Fitting a nanobody to a DUF2584 protein

How does a binder grip a surface where charged and oily side chains lie side by side? Covering hydrocarbon is usually favorable, but covering a charge strips away water, and something has to repay that cost. We meet this problem on the strands and loops of our target, a DUF2584 domain-containing protein from Bacillaceae.

Here is the target: MGMGLELNTLLVTKGKEIRVDDNLFQLEKEGYRLYPIHTPIEVKTTKKSPSRGYAKIEKIQWHEDKTTIFYQLISLNTTN

And here is the starting nanobody: QVQLVESGGGLVRTGGSLRLSCAASGSIDSDASFKWYRQAPGLQREWIATIISDGTALYASSVEGRFTGSRENEETVYLYLNNLEPEDTAVYYCEVRLLKSRRSYWGQGTQVTVSS

Predicted starting complex, target first:
Amino acid sequence: MGMGLELNTLLVTKGKEIRVDDNLFQLEKEGYRLYPIHTPIEVKTTKKSPSRGYAKIEKIQWHEDKTTIFYQLISLNTTN
Amino acid sequence: QVQLVESGGGLVRTGGSLRLSCAASGSIDSDASFKWYRQAPGLQREWIATIISDGTALYASSVEGRFTGSRENEETVYLYLNNLEPEDTAVYYCEVRLLKSRRSYWGQGTQVTVSS
Repeated sequence: MGMGLELNTLLVTKGKEIRVDDNLFQLEKEGYRLYPIHTPIEVKTTKKSPSRGYAKIEKIQWHEDKTTIFYQLISLNTTN
Repeated sequence: QVQLVESGGGLVRTGGSLRLSCAASGSIDSDASFKWYRQAPGLQREWIATIISDGTALYASSVEGRFTGSRENEETVYLYLNNLEPEDTAVYYCEVRLLKSRRSYWGQGTQVTVSS
């Protein structure tokens, strides 16, 4: 028994990501969340923002009711 | 100035295990990351693992499930090599990346040889 987890196909950063290697970012979110790994997903700063490009998630960790996401940027859209 | 020393290489039979160490001396940023690479004769250097400042490790698909990286402290990381195969024979290199200064330092490498 536990909460149902929906697969998220959009990575919303809200500017909270931290660079932890040249092309590796760490993002922490409240609650346990599920994302596709090793598959391109869209990145936005907020749900209503233009797409910033695509990321590949390499690892997801669940700990203390938080989700930590490690991802690489595949491409970035230019902002207009 | 940072100096890196790898150790723990050697000769091991197929299916065996080794532990590689990488120890840094000098000034290291607390947010530094360590990376492991290997290079077999005639091949390009291959990234195999990254260990970030909190000890979280990521792996190349070629070694995931068999190799485990860990971080003892800010200056020392290990790479546990398990279920070794002859194809794992290579010189293994450690790199430390200082993220704030954007500098990298490399060790001299340690030889791993896996016999049939």

Residues are numbered sequentially along each chain, with no antibody numbering scheme. Every structure and binding outcome here is a computed prediction, and none is measured in an experiment.

At the outset, the binder's CDR1 meets target Asp21 with a hydrogen bond from Ser33 and a salt bridge from Lys35. In CDR2, Ile52 rests on target Val20, Thr56 on target Lys59 and Phe70, and Leu58 on target Leu24 and Glu58. CDR3 brings Arg97 and Leu99 to the target's Val20 to Asp22 stretch. This nanobody is our working design, the one we mutate and compare against until another outperforms it.

We begin with Ile52Val and Leu99Tyr, which are predicted to diminish binding. Ile52 and Leu99 both lie against target Val20, with Leu99 also reaching target Asp21. The mutant cannot be placed reliably, so we have no new contacts to explain the loss.

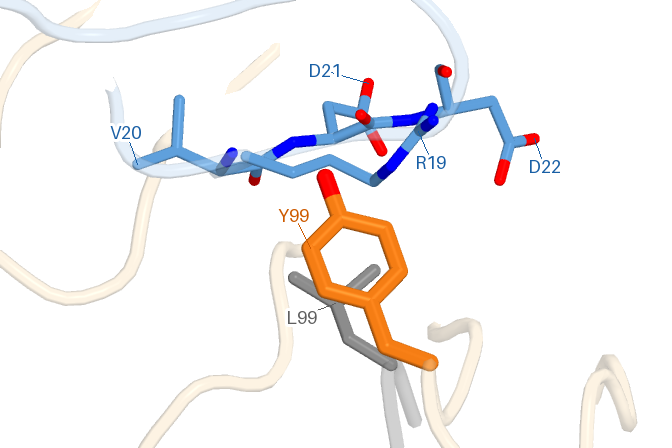
Leu99Tyr is overlaid on the earlier pose, with the old side chain gray, the new one orange, and target Arg19, Val20, Asp21 and Asp22 blue. Here and below, any dashes link polar atoms that lie close in one sampled model; the description keeps to bonds found in a majority of the models.

Thr50Asn with Ala57Tyr, both in CDR2, underperforms in silico. Thr50 only grazes target Asp21, while the backbone of Ala57 hydrogen-bonds to target Lys59. Again no dependable complex emerges, and the cause stays open.

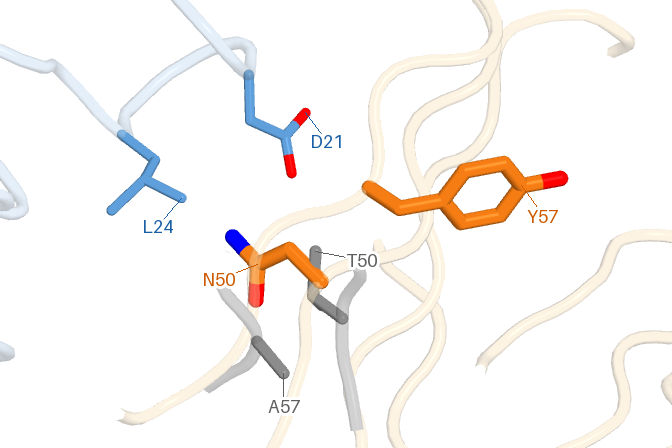
Thr50Asn and Ala57Tyr are shown with target Asp21 and Leu24.

Now take Ser53Lys in CDR2 and Arg97Phe in CDR3. This design is predicted to bind far more tightly. Position 53 has no lasting contact with the target before or after. Position 97 gives up a salt bridge to target Asp22 and lays its new ring against both Asp21 and Asp22. Binder Lys35 also packs against Asp21 now, while Leu99 leaves it. Perhaps a flat ring covers this acidic patch better than a flexible cation does, although the mutations are not tested separately. Both enter the working design.

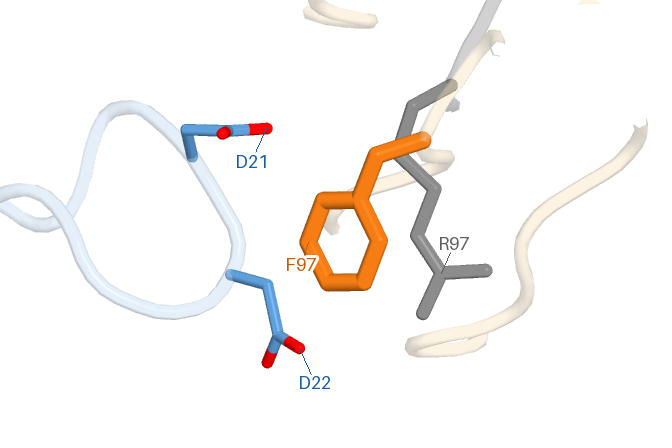
Arg97Phe is shown beside target Asp21 and Asp22.

With Phe97Arg and Arg102Gly, the predicted effect is strongly negative. Arg97 recovers its salt bridge to target Asp22, and binder Lys35 gains one too, but the ring's contact with target Asp21 is gone. Gly102 removes a like-charge pairing with target Arg19, along with the packing there. The charges look better matched, which suggests that the lost packing matters more.

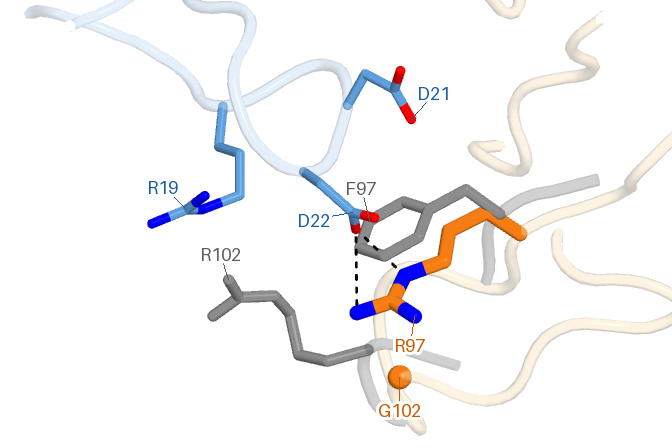
Phe97Arg and Arg102Gly appear with target Arg19, Asp21 and Asp22.

Ser33Asp and Thr56Trp together are predicted to be very harmful. Ser33 hydrogen-bonds to target Asp21 and Thr56 leans on target Phe70, whereas the mutant has no trustworthy placement. A carboxylate could repel Asp21, and an indole could be too large beside Phe70.

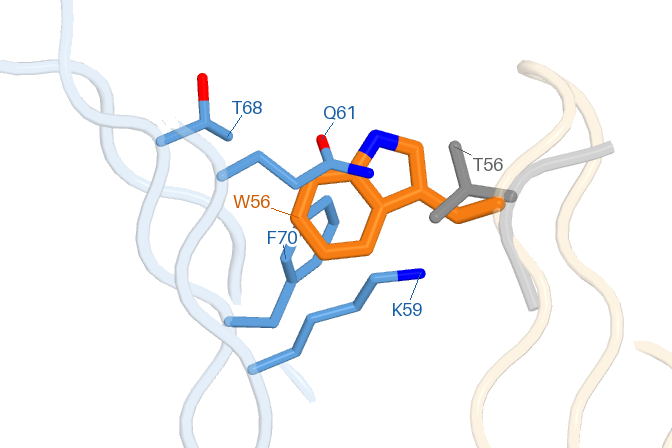
Thr56Trp is overlaid on the earlier pose near target Lys59, Gln61, Thr68 and Phe70.

Next come Ala57Gly and Leu99Pro, predicted to diminish binding sharply. Gly57 keeps the backbone hydrogen bond to target Lys59. Pro99 loses leucine's contact with target Val20 and merely brushes target Arg19. Uncovering that valine is a plausible cost, and both glycine and proline could alter how the loops bend.

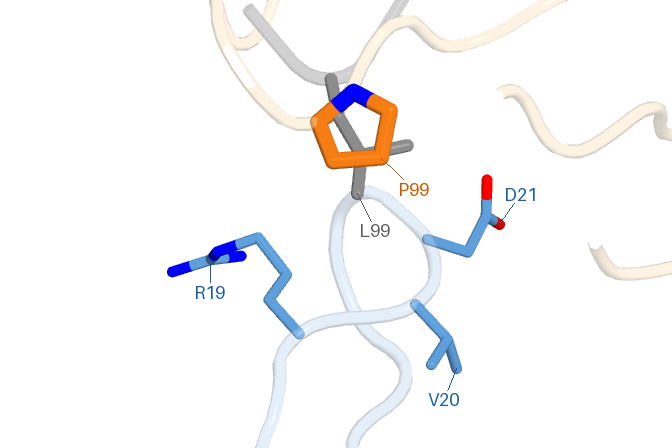
Leu99Pro is shown with target Arg19, Val20 and Asp21.

At the same positions, Ala57Asp and Leu99Val are predicted to be harmless, with no clear gain. Asp57 keeps the backbone bond and adds a salt bridge to target Lys59, while Val99 touches target Val20 and Arg19. A smaller hydrophobic residue seems sufficient at 99, and the added ion pair brings no evident net benefit. The working design stays as it is.

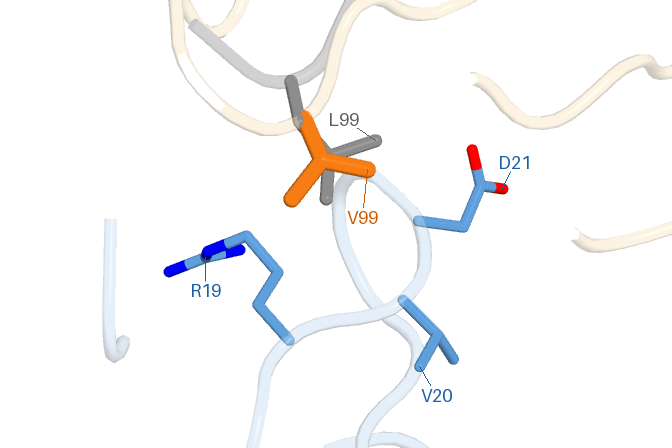
Leu99Val is shown with target Arg19, Val20 and Asp21.

A design carrying Lys35Arg and Ala57Gln is predicted to bind much more weakly. Arg35 retains the salt bridge to target Asp21 but loses lysine's packing against it. Gln57 preserves the backbone bond to target Lys59, though binder Leu58 slips off that residue. Charge alone may therefore be insufficient at 35, where the broad guanidinium group may fit poorly.

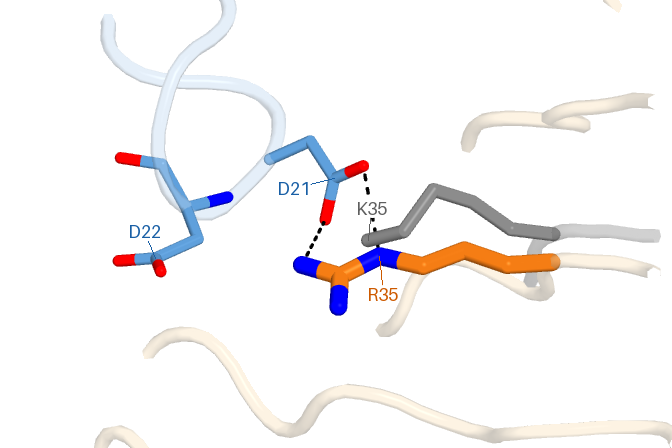
Lys35Arg appears beside target Asp21 and Asp22.

Leu58Val in CDR2 and Lys100Arg in CDR3 are predicted to boost binding. Neither residue at 100 engages the target consistently. Val58 keeps leucine's contacts with target Leu24, Glu58 and Lys59 and adds Phe70. Meanwhile, the binder's framework Trp47 comes against target Glu58 and Gln72, and its Thr50 against target Asp21. We can infer that a shorter side chain may let the neighbors settle closer. Both mutations join the working design.

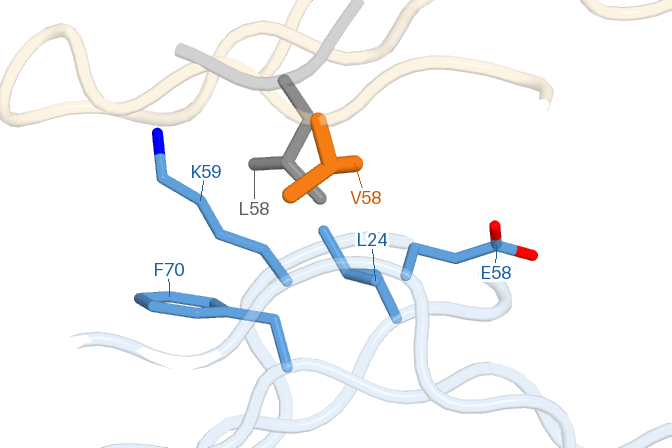
Leu58Val is shown among target Leu24, Glu58, Lys59 and Phe70.

Pair Lys35Arg with Val58Phe, and the design underperforms heavily in silico. Arg35 again keeps only its salt bridge to target Asp21. Phe58 touches the same target residues as valine, but the contacts just gained by binder Trp47 and Thr50 vanish. Binder Ile52 now reaches target Phe70, and Leu99 target Arg19, apparently without compensating. The ring may prop the surfaces apart, though Arg35 could account for much of the loss.

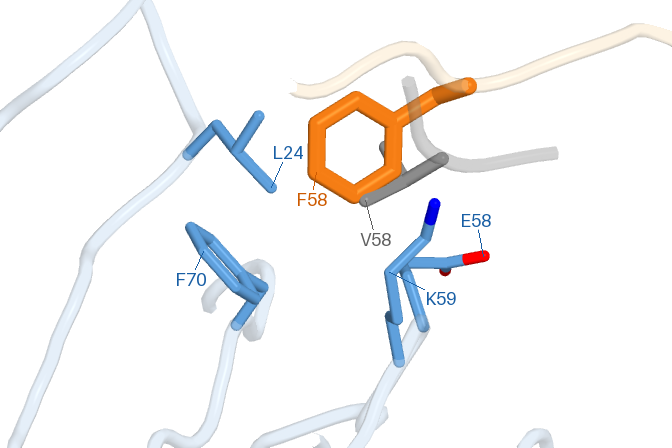
Val58Phe is shown among target Leu24, Glu58, Lys59 and Phe70.

For Val58Ile and Tyr59Gly, the predicted effect is negative. Ile58 keeps valine's partners, but binder Trp47 loses target Gln72. Gly59 gives up tyrosine's faint contact with target His38 and Glu58. Either the extra carbon or a looser CDR2 backbone could be responsible.

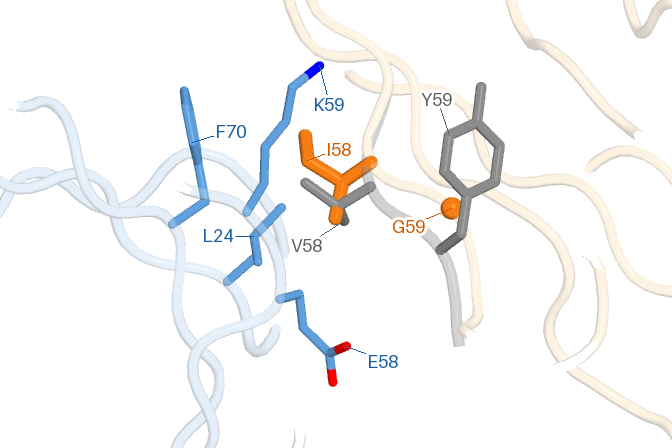
Val58Ile and Tyr59Gly appear with target Leu24, Glu58, Lys59 and Phe70.

Thr56Val with Phe97Met is predicted to diminish binding greatly. Val56 still meets target Lys59 and Phe70, though it lacks threonine's hydroxyl. Met97 holds target Asp22 but lets go of Asp21, which binder Leu99 now touches, and binder Arg102 stops packing against target Arg19. A flexible chain may be a poor substitute for the ring, but the missing hydroxyl could matter too.

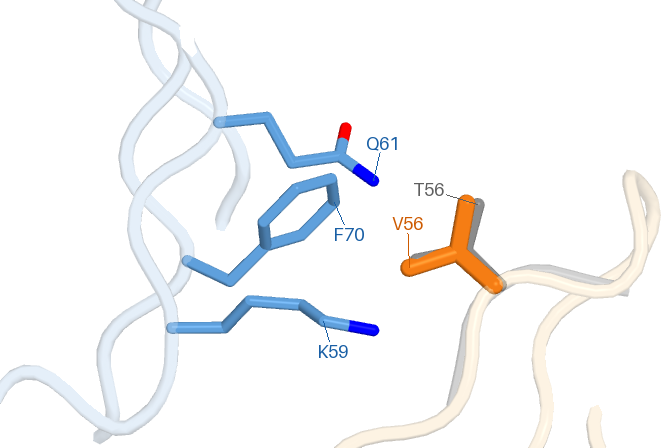
Thr56Val is shown near target Lys59, Gln61 and Phe70.

Consider Thr50Tyr and Ile52Phe, a pair predicted to be severely harmful. In the working design, Thr50 sits against target Asp21 and Leu24, and Ile52 against target Val20. The mutant finds no convincing arrangement, possibly because there is no room here for the rings.

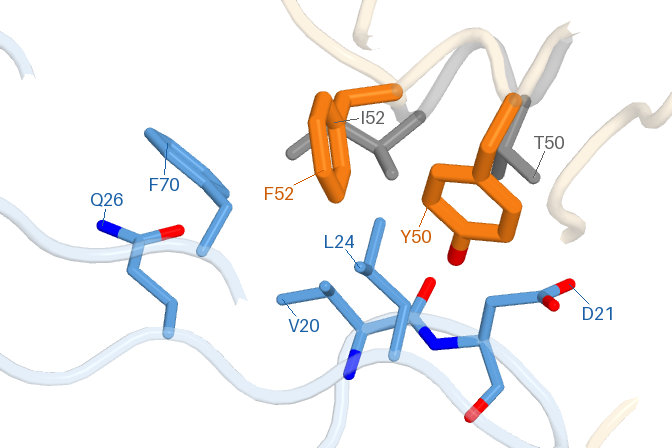
Thr50Tyr and Ile52Phe are overlaid on the earlier pose near target Val20, Asp21, Leu24, Gln26 and Phe70.

The Tyr59Phe and Phe97Leu design is predicted to bind more weakly. Position 59 still skims target His38 and Glu58, and Leu97 still touches both target aspartates. Binder Lys35 gains a salt bridge to target Asp22, and binder Glu64 packs against His38. However, binder Glu95 comes near the like charge of Asp22, and Arg102 loses its packing on target Arg19. The picture is mixed, but it fits a preference for a ring at 97.

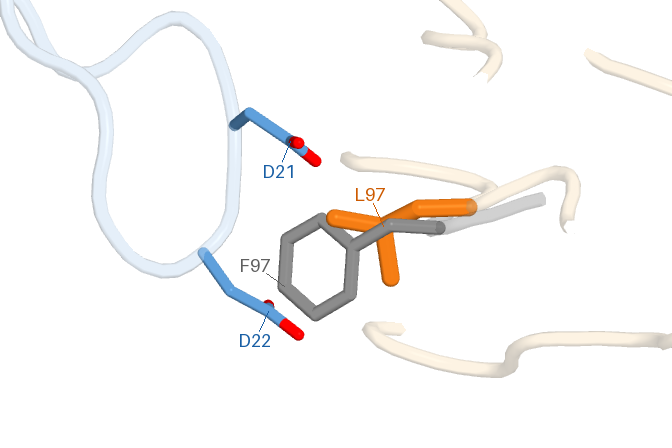
Phe97Leu appears beside target Asp21 and Asp22.

Ser33Ala combined with Val58Leu underperforms in silico. Ala33 touches target Asp21 but has no hydroxyl to hydrogen-bond with it. Leu58 loses target Lys59 and Phe70, and although binder Ile52 picks up Phe70, the Trp47 and Thr50 contacts that arrived with valine disappear. Each mutation offers a plausible reason for the decline.

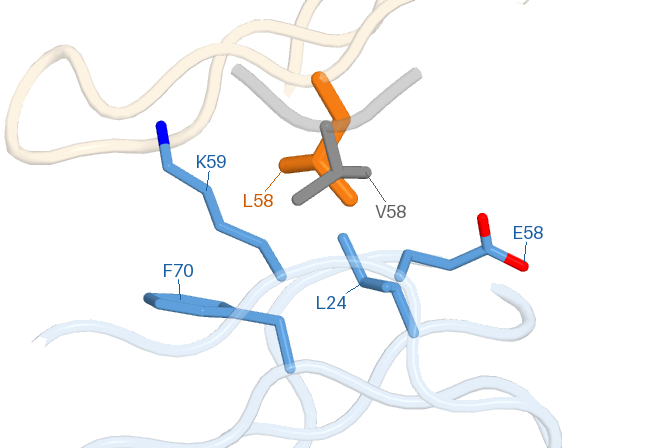
Val58Leu is shown among target Leu24, Glu58, Lys59 and Phe70.

With Ile52Glu and Val58Ile, the nanobody is predicted to bind far more weakly. Its position on the target becomes uncertain, so we can only reason from the old contacts. Ile58 allowed a defined complex earlier, which casts suspicion on Glu52, a charge placed where isoleucine covered target Val20.

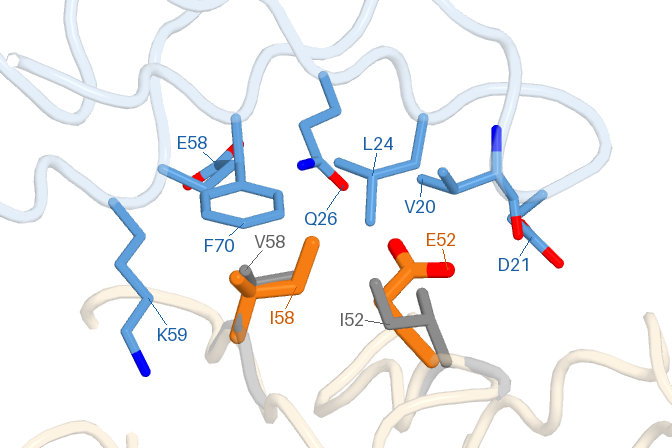
Ile52Glu and Val58Ile are overlaid on the earlier pose near target Val20, Leu24, Glu58, Lys59 and Phe70.

Ser33Gly and Thr50Leu have a strongly negative predicted effect. Both original residues touch target Asp21, and the mutant yields no reliable complex. Glycine removes a hydrogen-bonding side chain, while leucine may crowd the space beside target Asp21 and Leu24.

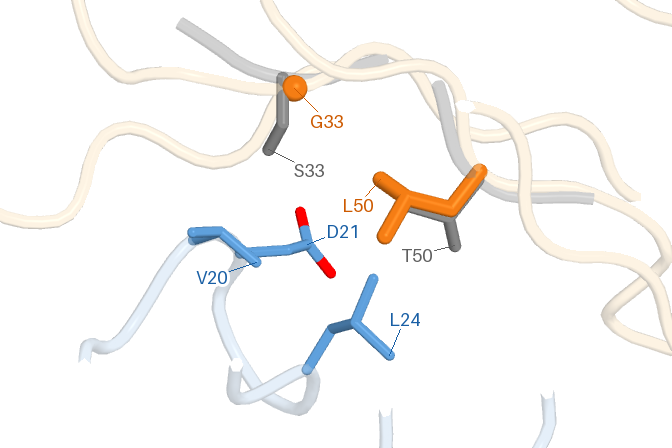
Ser33Gly and Thr50Leu are overlaid on the earlier pose near target Val20, Asp21 and Leu24.

The best design overall thus carries Ser53Lys, Leu58Val, Arg97Phe and Lys100Arg. It is predicted to bind far more tightly than the starting nanobody, and its interface is modelled with confidence.

Here is its sequence: QVQLVESGGGLVRTGGSLRLSCAASGSIDSDASFKWYRQAPGLQREWIATIIKDGTAVYASSVEGRFTGSRENEETVYLYLNNLEPEDTAVYYCEVFLLRSRRSYWGQGTQVTVSS

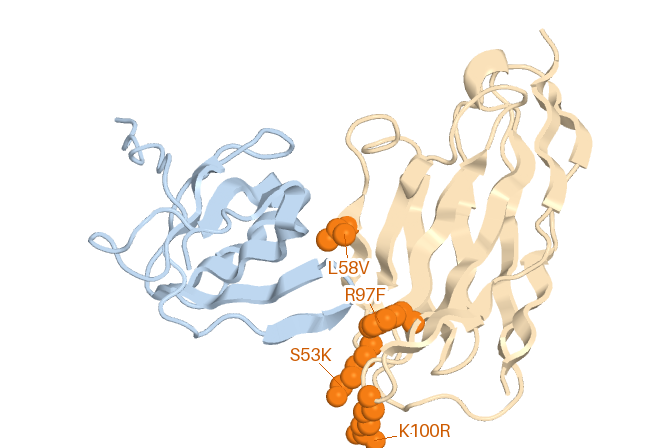
The whole final complex shows the target in pale blue and the binder in pale orange, with side chains that differ from the start as orange spheres.

So what does this target want? Because the mutations come in pairs, our reading of each position is an inference. Around target Asp21 and Asp22, the predictions favor a binder with a serine hydroxyl at 33, a lysine at 35 that both pairs and packs, and a phenylalanine ring at 97. Over target Val20, they favor aliphatic side chains: isoleucine at 52, and leucine or valine at 99. Against target Leu24, Glu58, Lys59 and Phe70, they favor a compact valine at 58, flanked by threonines at 50 and 56, with framework Trp47 lying close. Binder position 57 contributes through its backbone, while Ser61, Glu64 and Arg102 line the edges at target His38 and Arg19.

The predictions discourage bulky residues at binder positions 50, 52, 56 and 58, acids at 33 and 52, arginine at 35 and proline at 99. Even on this charged surface, they favor keeping a close fit over trading it for another salt bridge.